The target was a DUF3489 domain-containing protein from Alphaproteobacteria, possibly just one domain of it. The binding site centered on a short, acidic helix and took in a neighboring helix and the adjoining loops.

Target sequence: MARAQNVKTKTLSSETRKISTAATAATRETNKAATIVALLKSKRGATIPELMEATGWQSHSVRGFLAGALRTRHGLEPVSDKRDGELRRYRAR

The binder was an antibody Fv, numbered here sequentially along each chain.

Starting design: VH: QVQLVESGGGVVQPGRSLRLSCAASGFPFDYHGMHWVRQAPGKGLEWVALIRAFGAKAYYADSVKGRFTISRDNSKNTVYLQVNTLRAEDTALYYCARHLLTDSTPDNLYLDYWGQGTLVTVSS VL: QSVLTQPPSVSAAPGQMVTISCSGSSSNIGSNGVSWYQHLPGTAPKLLIYDNNKRPSGIPDRFSGSKSGTSVTLGITGLQTGDEADYYCGTWDNSLNAGVFGGGTKLTVL

Every structure and binding outcome here was computed, and none was measured. In each round, a script edited the best design so far, the incumbent, and the variant was compared with it.

## Round 1: position 28

The first edit changed heavy-chain proline 28 to alanine. In CDR-H1, the proline had rested against Arg44 in a target loop. Predicted affinity was essentially unchanged, and the starting design remained the incumbent. Alanine only grazed Arg44, suggesting that the proline's packing had contributed little.

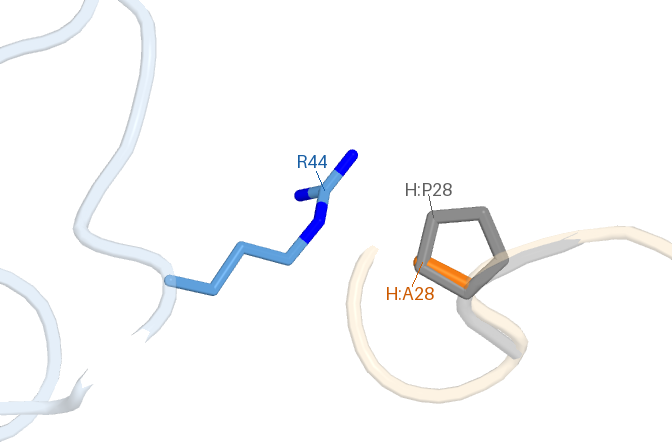
Heavy-chain proline 28 to alanine near target Arg44, with the old binder overlaid on the new pose, the old side chain gray, the new one orange and target residues blue. Throughout, dashed lines are the polar contacts of just the one model drawn; the description keeps to bonds found in a majority of the models.

## Round 2: position 28

Next came heavy-chain proline 28 to threonine, at the same contact with target Arg44. The calculation neither favored nor disfavored it, so the incumbent stayed. Threonine packed against Arg44 and hydrogen-bonded to it, but such a bond may merely replace one made with water.

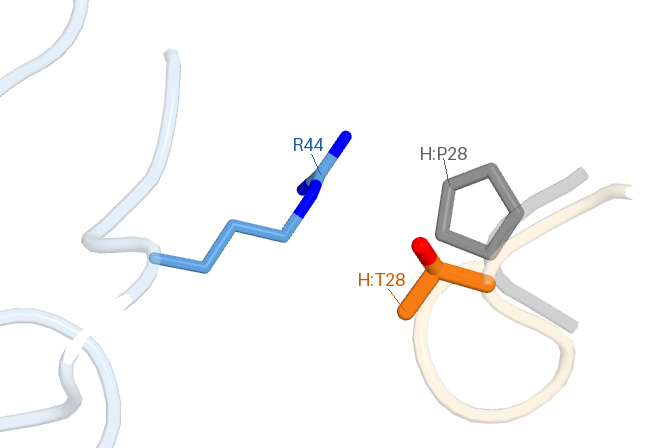
Heavy-chain proline 28 to threonine beside target Arg44.

## Round 3: position 33

This round changed heavy-chain glycine 33 to leucine in CDR-H1, where the glycine's backbone had hydrogen-bonded to target Glu53. The variant was predicted to bind far more weakly and was dropped. It could not be placed reliably on the target. Glycine has no side chain, so leucine may have crowded this close approach.

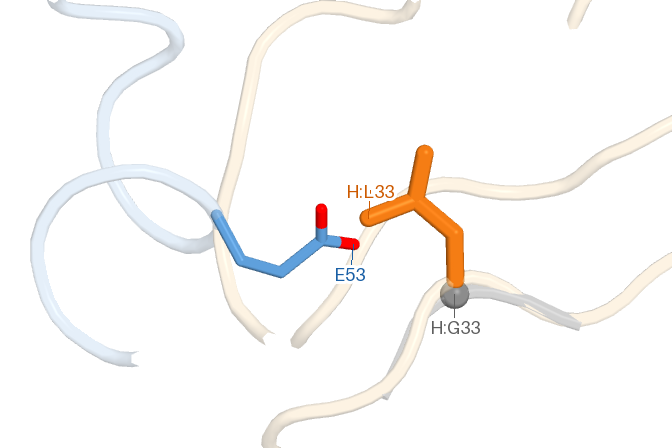
Heavy-chain glycine 33 to leucine, overlaid on the earlier pose beside target Glu53.

## Round 4: position 52

In CDR-H2, the edit was heavy-chain arginine 52 to glutamine. The arginine had formed a salt bridge with target Glu53. Predicted affinity was much lower, and the incumbent stood. No dependable binding mode emerged, plausibly because glutamine can donate hydrogen bonds but has no positive charge to pair with a carboxylate.

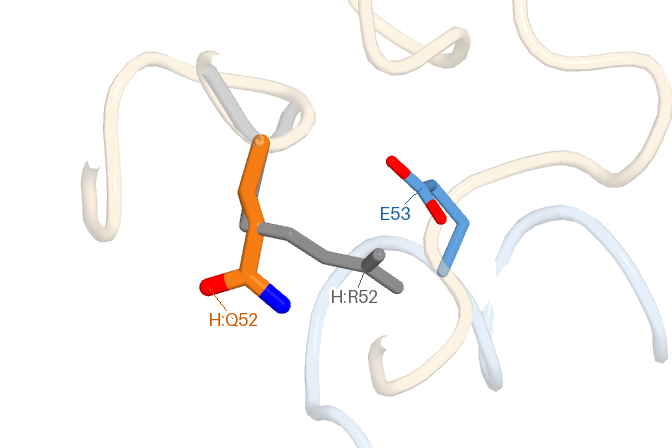
Heavy-chain arginine 52 to glutamine, superimposed on the earlier pose near target Glu53.

## Round 5: position 101

The script changed heavy-chain leucine 101 to arginine in CDR-H3. The leucine had lain against target Glu50 and Glu53. This edit was predicted to destabilize the complex severely and was discarded. The variant's placement was uncertain. Although two glutamates might seem to invite arginine, their hydrocarbon stems probably suited a compact, nonpolar partner.

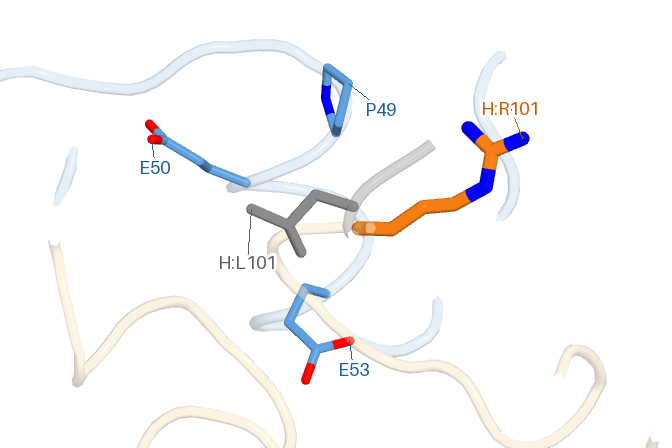
Heavy-chain leucine 101 to arginine, overlaid on the earlier pose with target Pro49, Glu50 and Glu53.

## Round 6: positions 31 and 105

Two edits came together: heavy-chain tyrosine 31 to glutamate and threonine 105 to aspartate. The CDR-H1 tyrosine had packed against target Leu39, Arg44 and Glu50 and hydrogen-bonded to the backbone of target Gly45. The CDR-H3 threonine had only brushed target Gln58.

The pair was strongly disfavored by the calculation and was not kept. No credible complex was found. Losing the ring and adding negative charge near an acidic helix could both have hurt, but the edits' effects could not be separated.

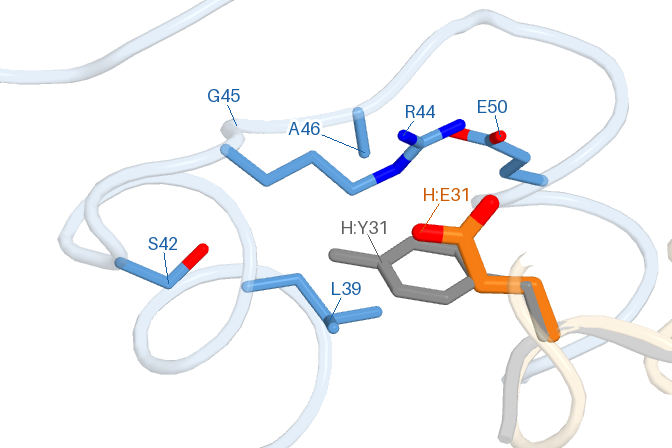
Heavy-chain tyrosine 31 to glutamate, overlaid on the earlier pose among target Leu39, Arg44, Gly45 and Glu50.

## Round 7: position 53

Here the edit was heavy-chain alanine 53 to arginine in CDR-H2. The alanine had packed against target Glu53 and hydrogen-bonded to it through its own backbone. The variant was expected to be a weaker binder, so alanine stayed. Its pose was unresolved, and a long side chain may not have fitted so near the helix.

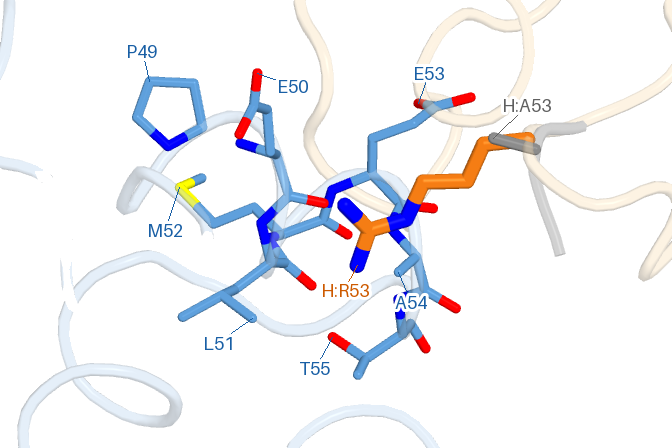
Heavy-chain alanine 53 to arginine, laid onto the earlier pose along target Pro49 through Thr55.

## Round 8: position 33

This round tried heavy-chain glycine 33 to alanine, revisiting the backbone hydrogen bond to target Glu53. Predicted affinity was far lower, and glycine was retained. Again the model found no convincing pose. Even a methyl group seemed too much, through either crowding or the loss of a backbone shape that glycine allows.

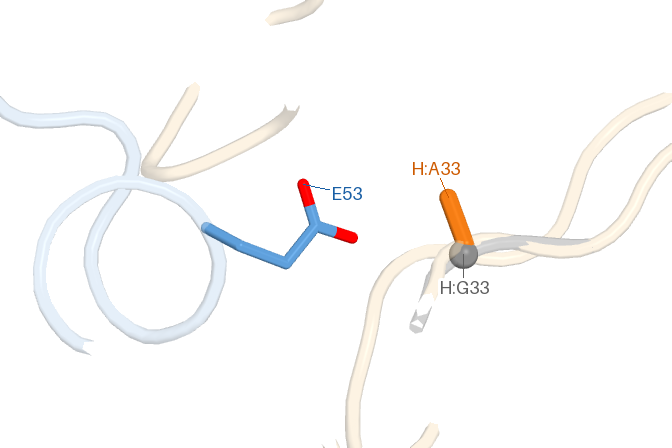
Heavy-chain glycine 33 to alanine, superimposed on the earlier pose beside target Glu53.

## Round 9: position 52

The next edit, heavy-chain arginine 52 to asparagine, replaced the side chain that had salt-bridged to target Glu53. The calculation disfavored it heavily, leaving the incumbent in place. No trustworthy pose resulted. Like glutamine, asparagine is neutral and shorter than arginine, pointing to a need for charge, reach or both.

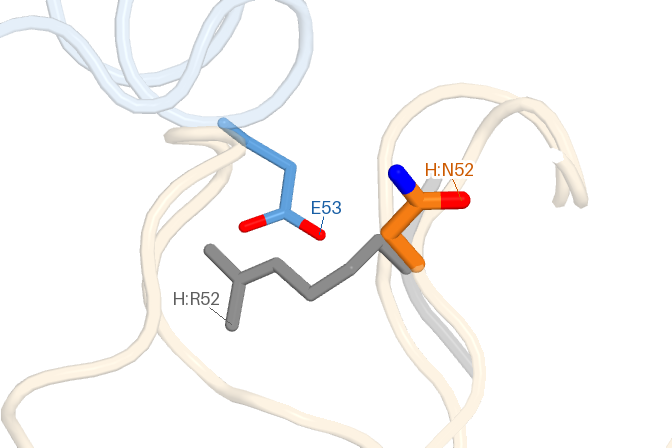
Heavy-chain arginine 52 to asparagine, overlaid on the earlier pose near target Glu53.

## Round 10: positions 33 and 53

This round combined heavy-chain glycine 33 to asparagine with alanine 53 to serine. Both old residues had made backbone hydrogen bonds to target Glu53, and the alanine had also packed against it. The variant was expected to be a much weaker binder and was set aside. It lacked a reliable pose. Losing glycine could have been enough, given the earlier rounds, so serine's effect remained unknown.

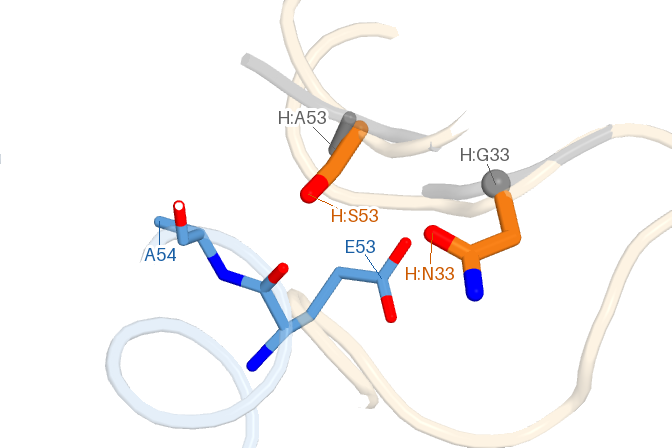
Heavy-chain glycine 33 to asparagine and alanine 53 to serine, overlaid on the earlier pose with target Glu53 and Ala54.

## Round 11: position 31

The script tried heavy-chain tyrosine 31 to histidine, replacing the ring that had touched target Leu39, Arg44, Glu50 and the Gly45 backbone. A large destabilization of the complex was predicted, and tyrosine stayed. The binding mode became uncertain, perhaps because histidine's smaller, more polar ring could not span the same surface.

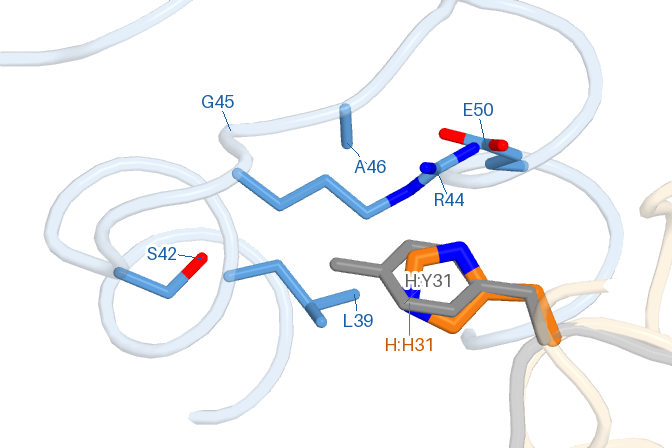
Heavy-chain tyrosine 31 to histidine, laid onto the earlier pose among target Leu39, Arg44, Gly45 and Glu50.

## Round 12: position 31

At the same patch around target Leu39, Arg44 and Glu50, the edit was heavy-chain tyrosine 31 to tryptophan. This variant was predicted to bind much more weakly, and the incumbent held. It gave no dependable pose either. With smaller and larger rings both disfavored, tyrosine's particular size and shape probably mattered.

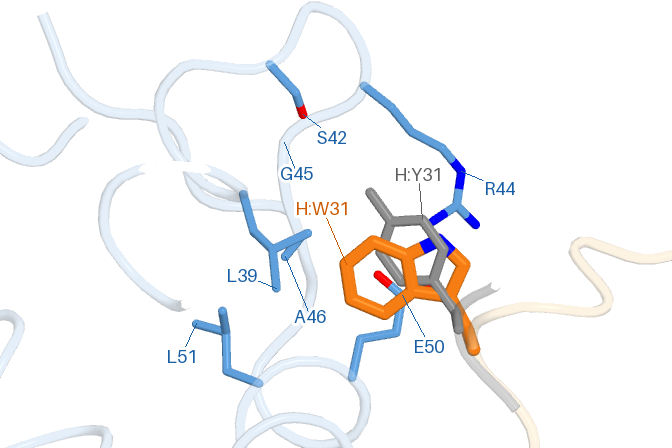
Heavy-chain tyrosine 31 to tryptophan, with target Leu39, Arg44, Gly45, Glu50 and Leu51.

## Round 13: position 32

This round changed heavy-chain histidine 32 to tyrosine in CDR-H1. The histidine had made only glancing contact with target Glu53. Predicted affinity was higher, and the variant became the incumbent. The pose shifted, yet tyrosine too only skimmed Glu53. Direct contacts did not explain the gain, though the ring may have helped shape the loop.

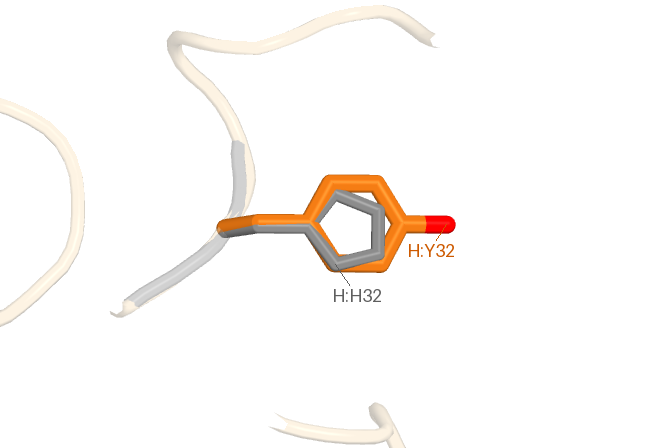
Heavy-chain histidine 32 to tyrosine, with the old binder overlaid on the new pose and no target residue near enough to draw.

## Round 14: position 105

In CDR-H3, the edit was heavy-chain threonine 105 to serine. In this incumbent, the threonine had no consistent contact with the target. The calculation favored the edit, and it was carried forward alongside heavy-chain Tyr32. Serine lightly brushed target Met52 and Gln58, too little to account clearly for the result.

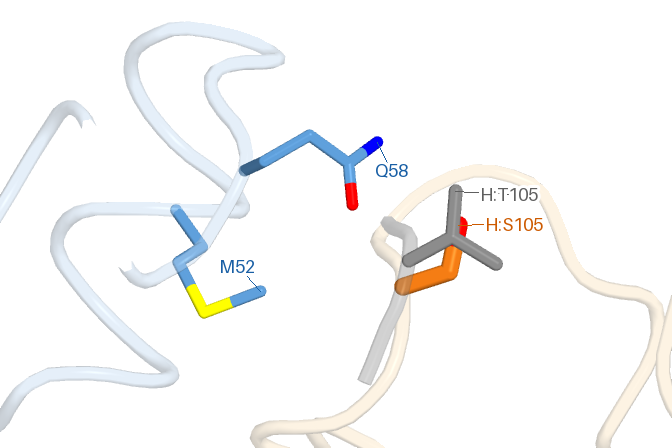
Heavy-chain threonine 105 to serine near target Met52 and Gln58.

## Round 15: positions 28 and 102

This round paired heavy-chain proline 28 to aspartate with threonine 102 to lysine. The proline had packed against target Arg44, while the CDR-H3 threonine had grazed target Pro49 and Met52. The variant was predicted to bind more weakly, and neither edit was kept.

The aspartate packed and formed a salt bridge with Arg44, while the lysine remained peripheral. Heavy-chain Asp103 gained a hydrogen bond to target Ser59, and heavy-chain Pro106 traded packing on target Met52 for Gln58. Heavy-chain Tyr31 lost its bond to target Gly45. These mixed changes did not single out either edit as the cause.

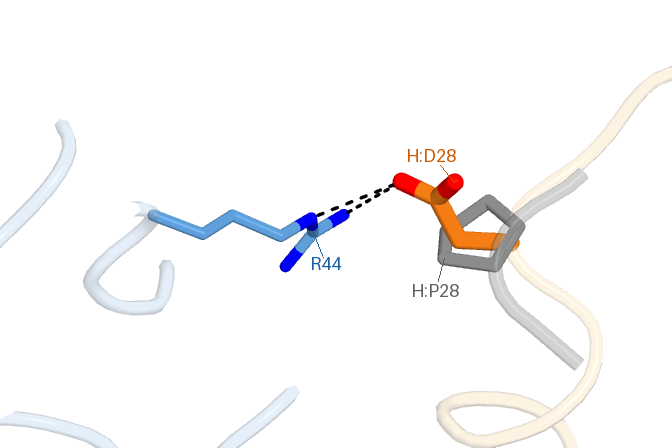
Heavy-chain proline 28 to aspartate beside target Arg44.

## Round 16: position 52

The edit of heavy-chain arginine 52 to asparagine returned on the updated incumbent, where the arginine still salt-bridged to target Glu53. Predicted affinity was again far lower, and arginine stayed. The pose was unreliable, suggesting that the accepted edits had not relieved the need for this ion pair.

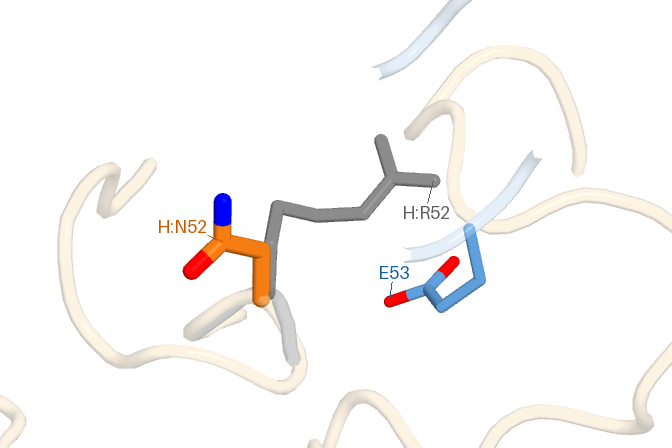
Heavy-chain arginine 52 to asparagine, superimposed on the preceding incumbent's pose near target Glu53.

## Round 17: position 99

The script changed heavy-chain histidine 99 to lysine in CDR-H3. The histidine had scarcely reached target Glu53. The edit was predicted to stabilize the complex and joined the incumbent.

Lysine packed against Glu53 and formed a salt bridge with it, probably because it is longer and more reliably charged than histidine. Heavy-chain Leu101 also gained packing on target Pro49, and heavy-chain Pro106 on target Trp57 and Gln58.

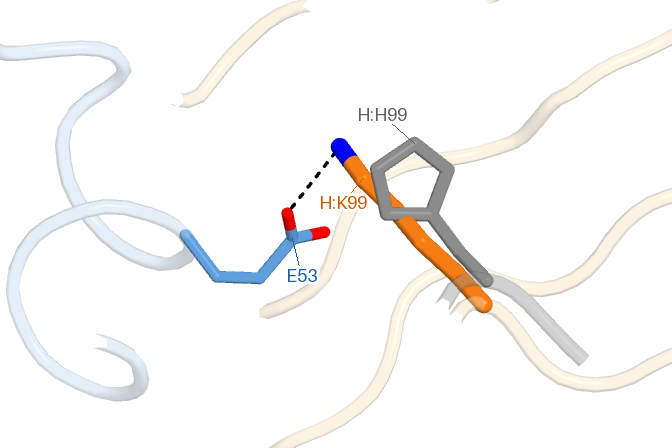
Heavy-chain histidine 99 to lysine beside target Glu53.

## Round 18: positions 28 and 103

This round combined heavy-chain proline 28 to aspartate with aspartate 103 to glutamate. The proline had rested on target Arg44, while the CDR-H3 aspartate had packed against target Pro49 and salt-bridged to target Arg63. The variant was predicted to bind more tightly and became the incumbent.

Heavy-chain Asp28 formed a salt bridge with Arg44. The glutamate kept the Arg63 bridge, packed against target Ile48, Met52 and Ser59, and hydrogen-bonded to Ser59, plausibly helped by its extra methylene. The pose shifted: heavy-chain Asp30 paired with target Lys10, heavy-chain Phe54 reached target Ile19 and Ser20, and heavy-chain Tyr31 lost its bond to target Gly45. Neither edit was tested alone, so the credit belonged to the pair.

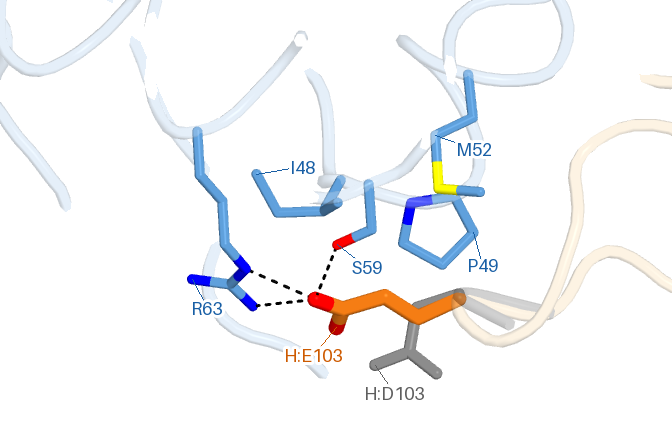
Heavy-chain aspartate 103 to glutamate among target Ile48, Pro49, Met52, Ser59 and Arg63, with the old binder overlaid on the new pose.

## The final design

The round 18 design was the overall best, with a confidently modelled interface and a predicted affinity far higher than at the start. It carried heavy-chain Asp28, Tyr32, Lys99, Glu103 and Ser105, with the light-chain sequence unchanged.

Final design: VH: QVQLVESGGGVVQPGRSLRLSCAASGFDFDYYGMHWVRQAPGKGLEWVALIRAFGAKAYYADSVKGRFTISRDNSKNTVYLQVNTLRAEDTALYYCARKLLTESSPDNLYLDYWGQGTLVTVSS VL: QSVLTQPPSVSAAPGQMVTISCSGSSSNIGSNGVSWYQHLPGTAPKLLIYDNNKRPSGIPDRFSGSKSGTSVTLGITGLQTGDEADYYCGTWDNSLNAGVFGGGTKLTVL

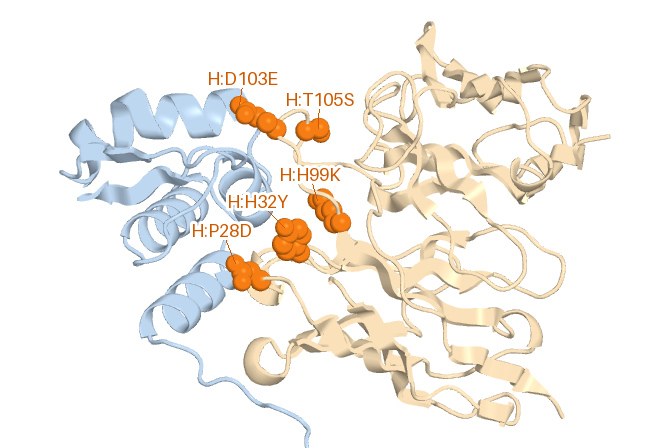
The final complex, with the target pale blue, the binder pale orange and side chains differing from the start as orange spheres.

## What the predictions favored

The interface rested on heavy-chain residues, with target Glu53 as its hub. The predictions favored glycine at binder position 33 and alanine at 53, both hydrogen-bonding to that glutamate through their backbones, and lysine at 99 to pair with its charge. They also favored keeping heavy-chain Arg52, although its salt bridge was not evident in the final model.

Around the hub, the calculation preferred heavy-chain Tyr31 against target Leu39, Arg44 and Glu50, and Leu101 along the acidic helix. Heavy-chain Phe54 and Pro106 added nonpolar packing, and framework Asn74, Ser75 and Asn77 hydrogen-bonded to target Lys10, but none of these was varied. At the edges, acidic heavy-chain Asp28 and Glu103 were favored together, facing target Arg44 and Arg63. Heavy-chain Tyr32 and Ser105 were favored for reasons the contacts left unclear.

On the binder, the predictions argued against any side chain at position 33, a different ring at 31, neutral amides at 52, and arginine at 53 or 101. Positive charge near the target's acidic helix was favored only where it seemed to fit without displacing close packing.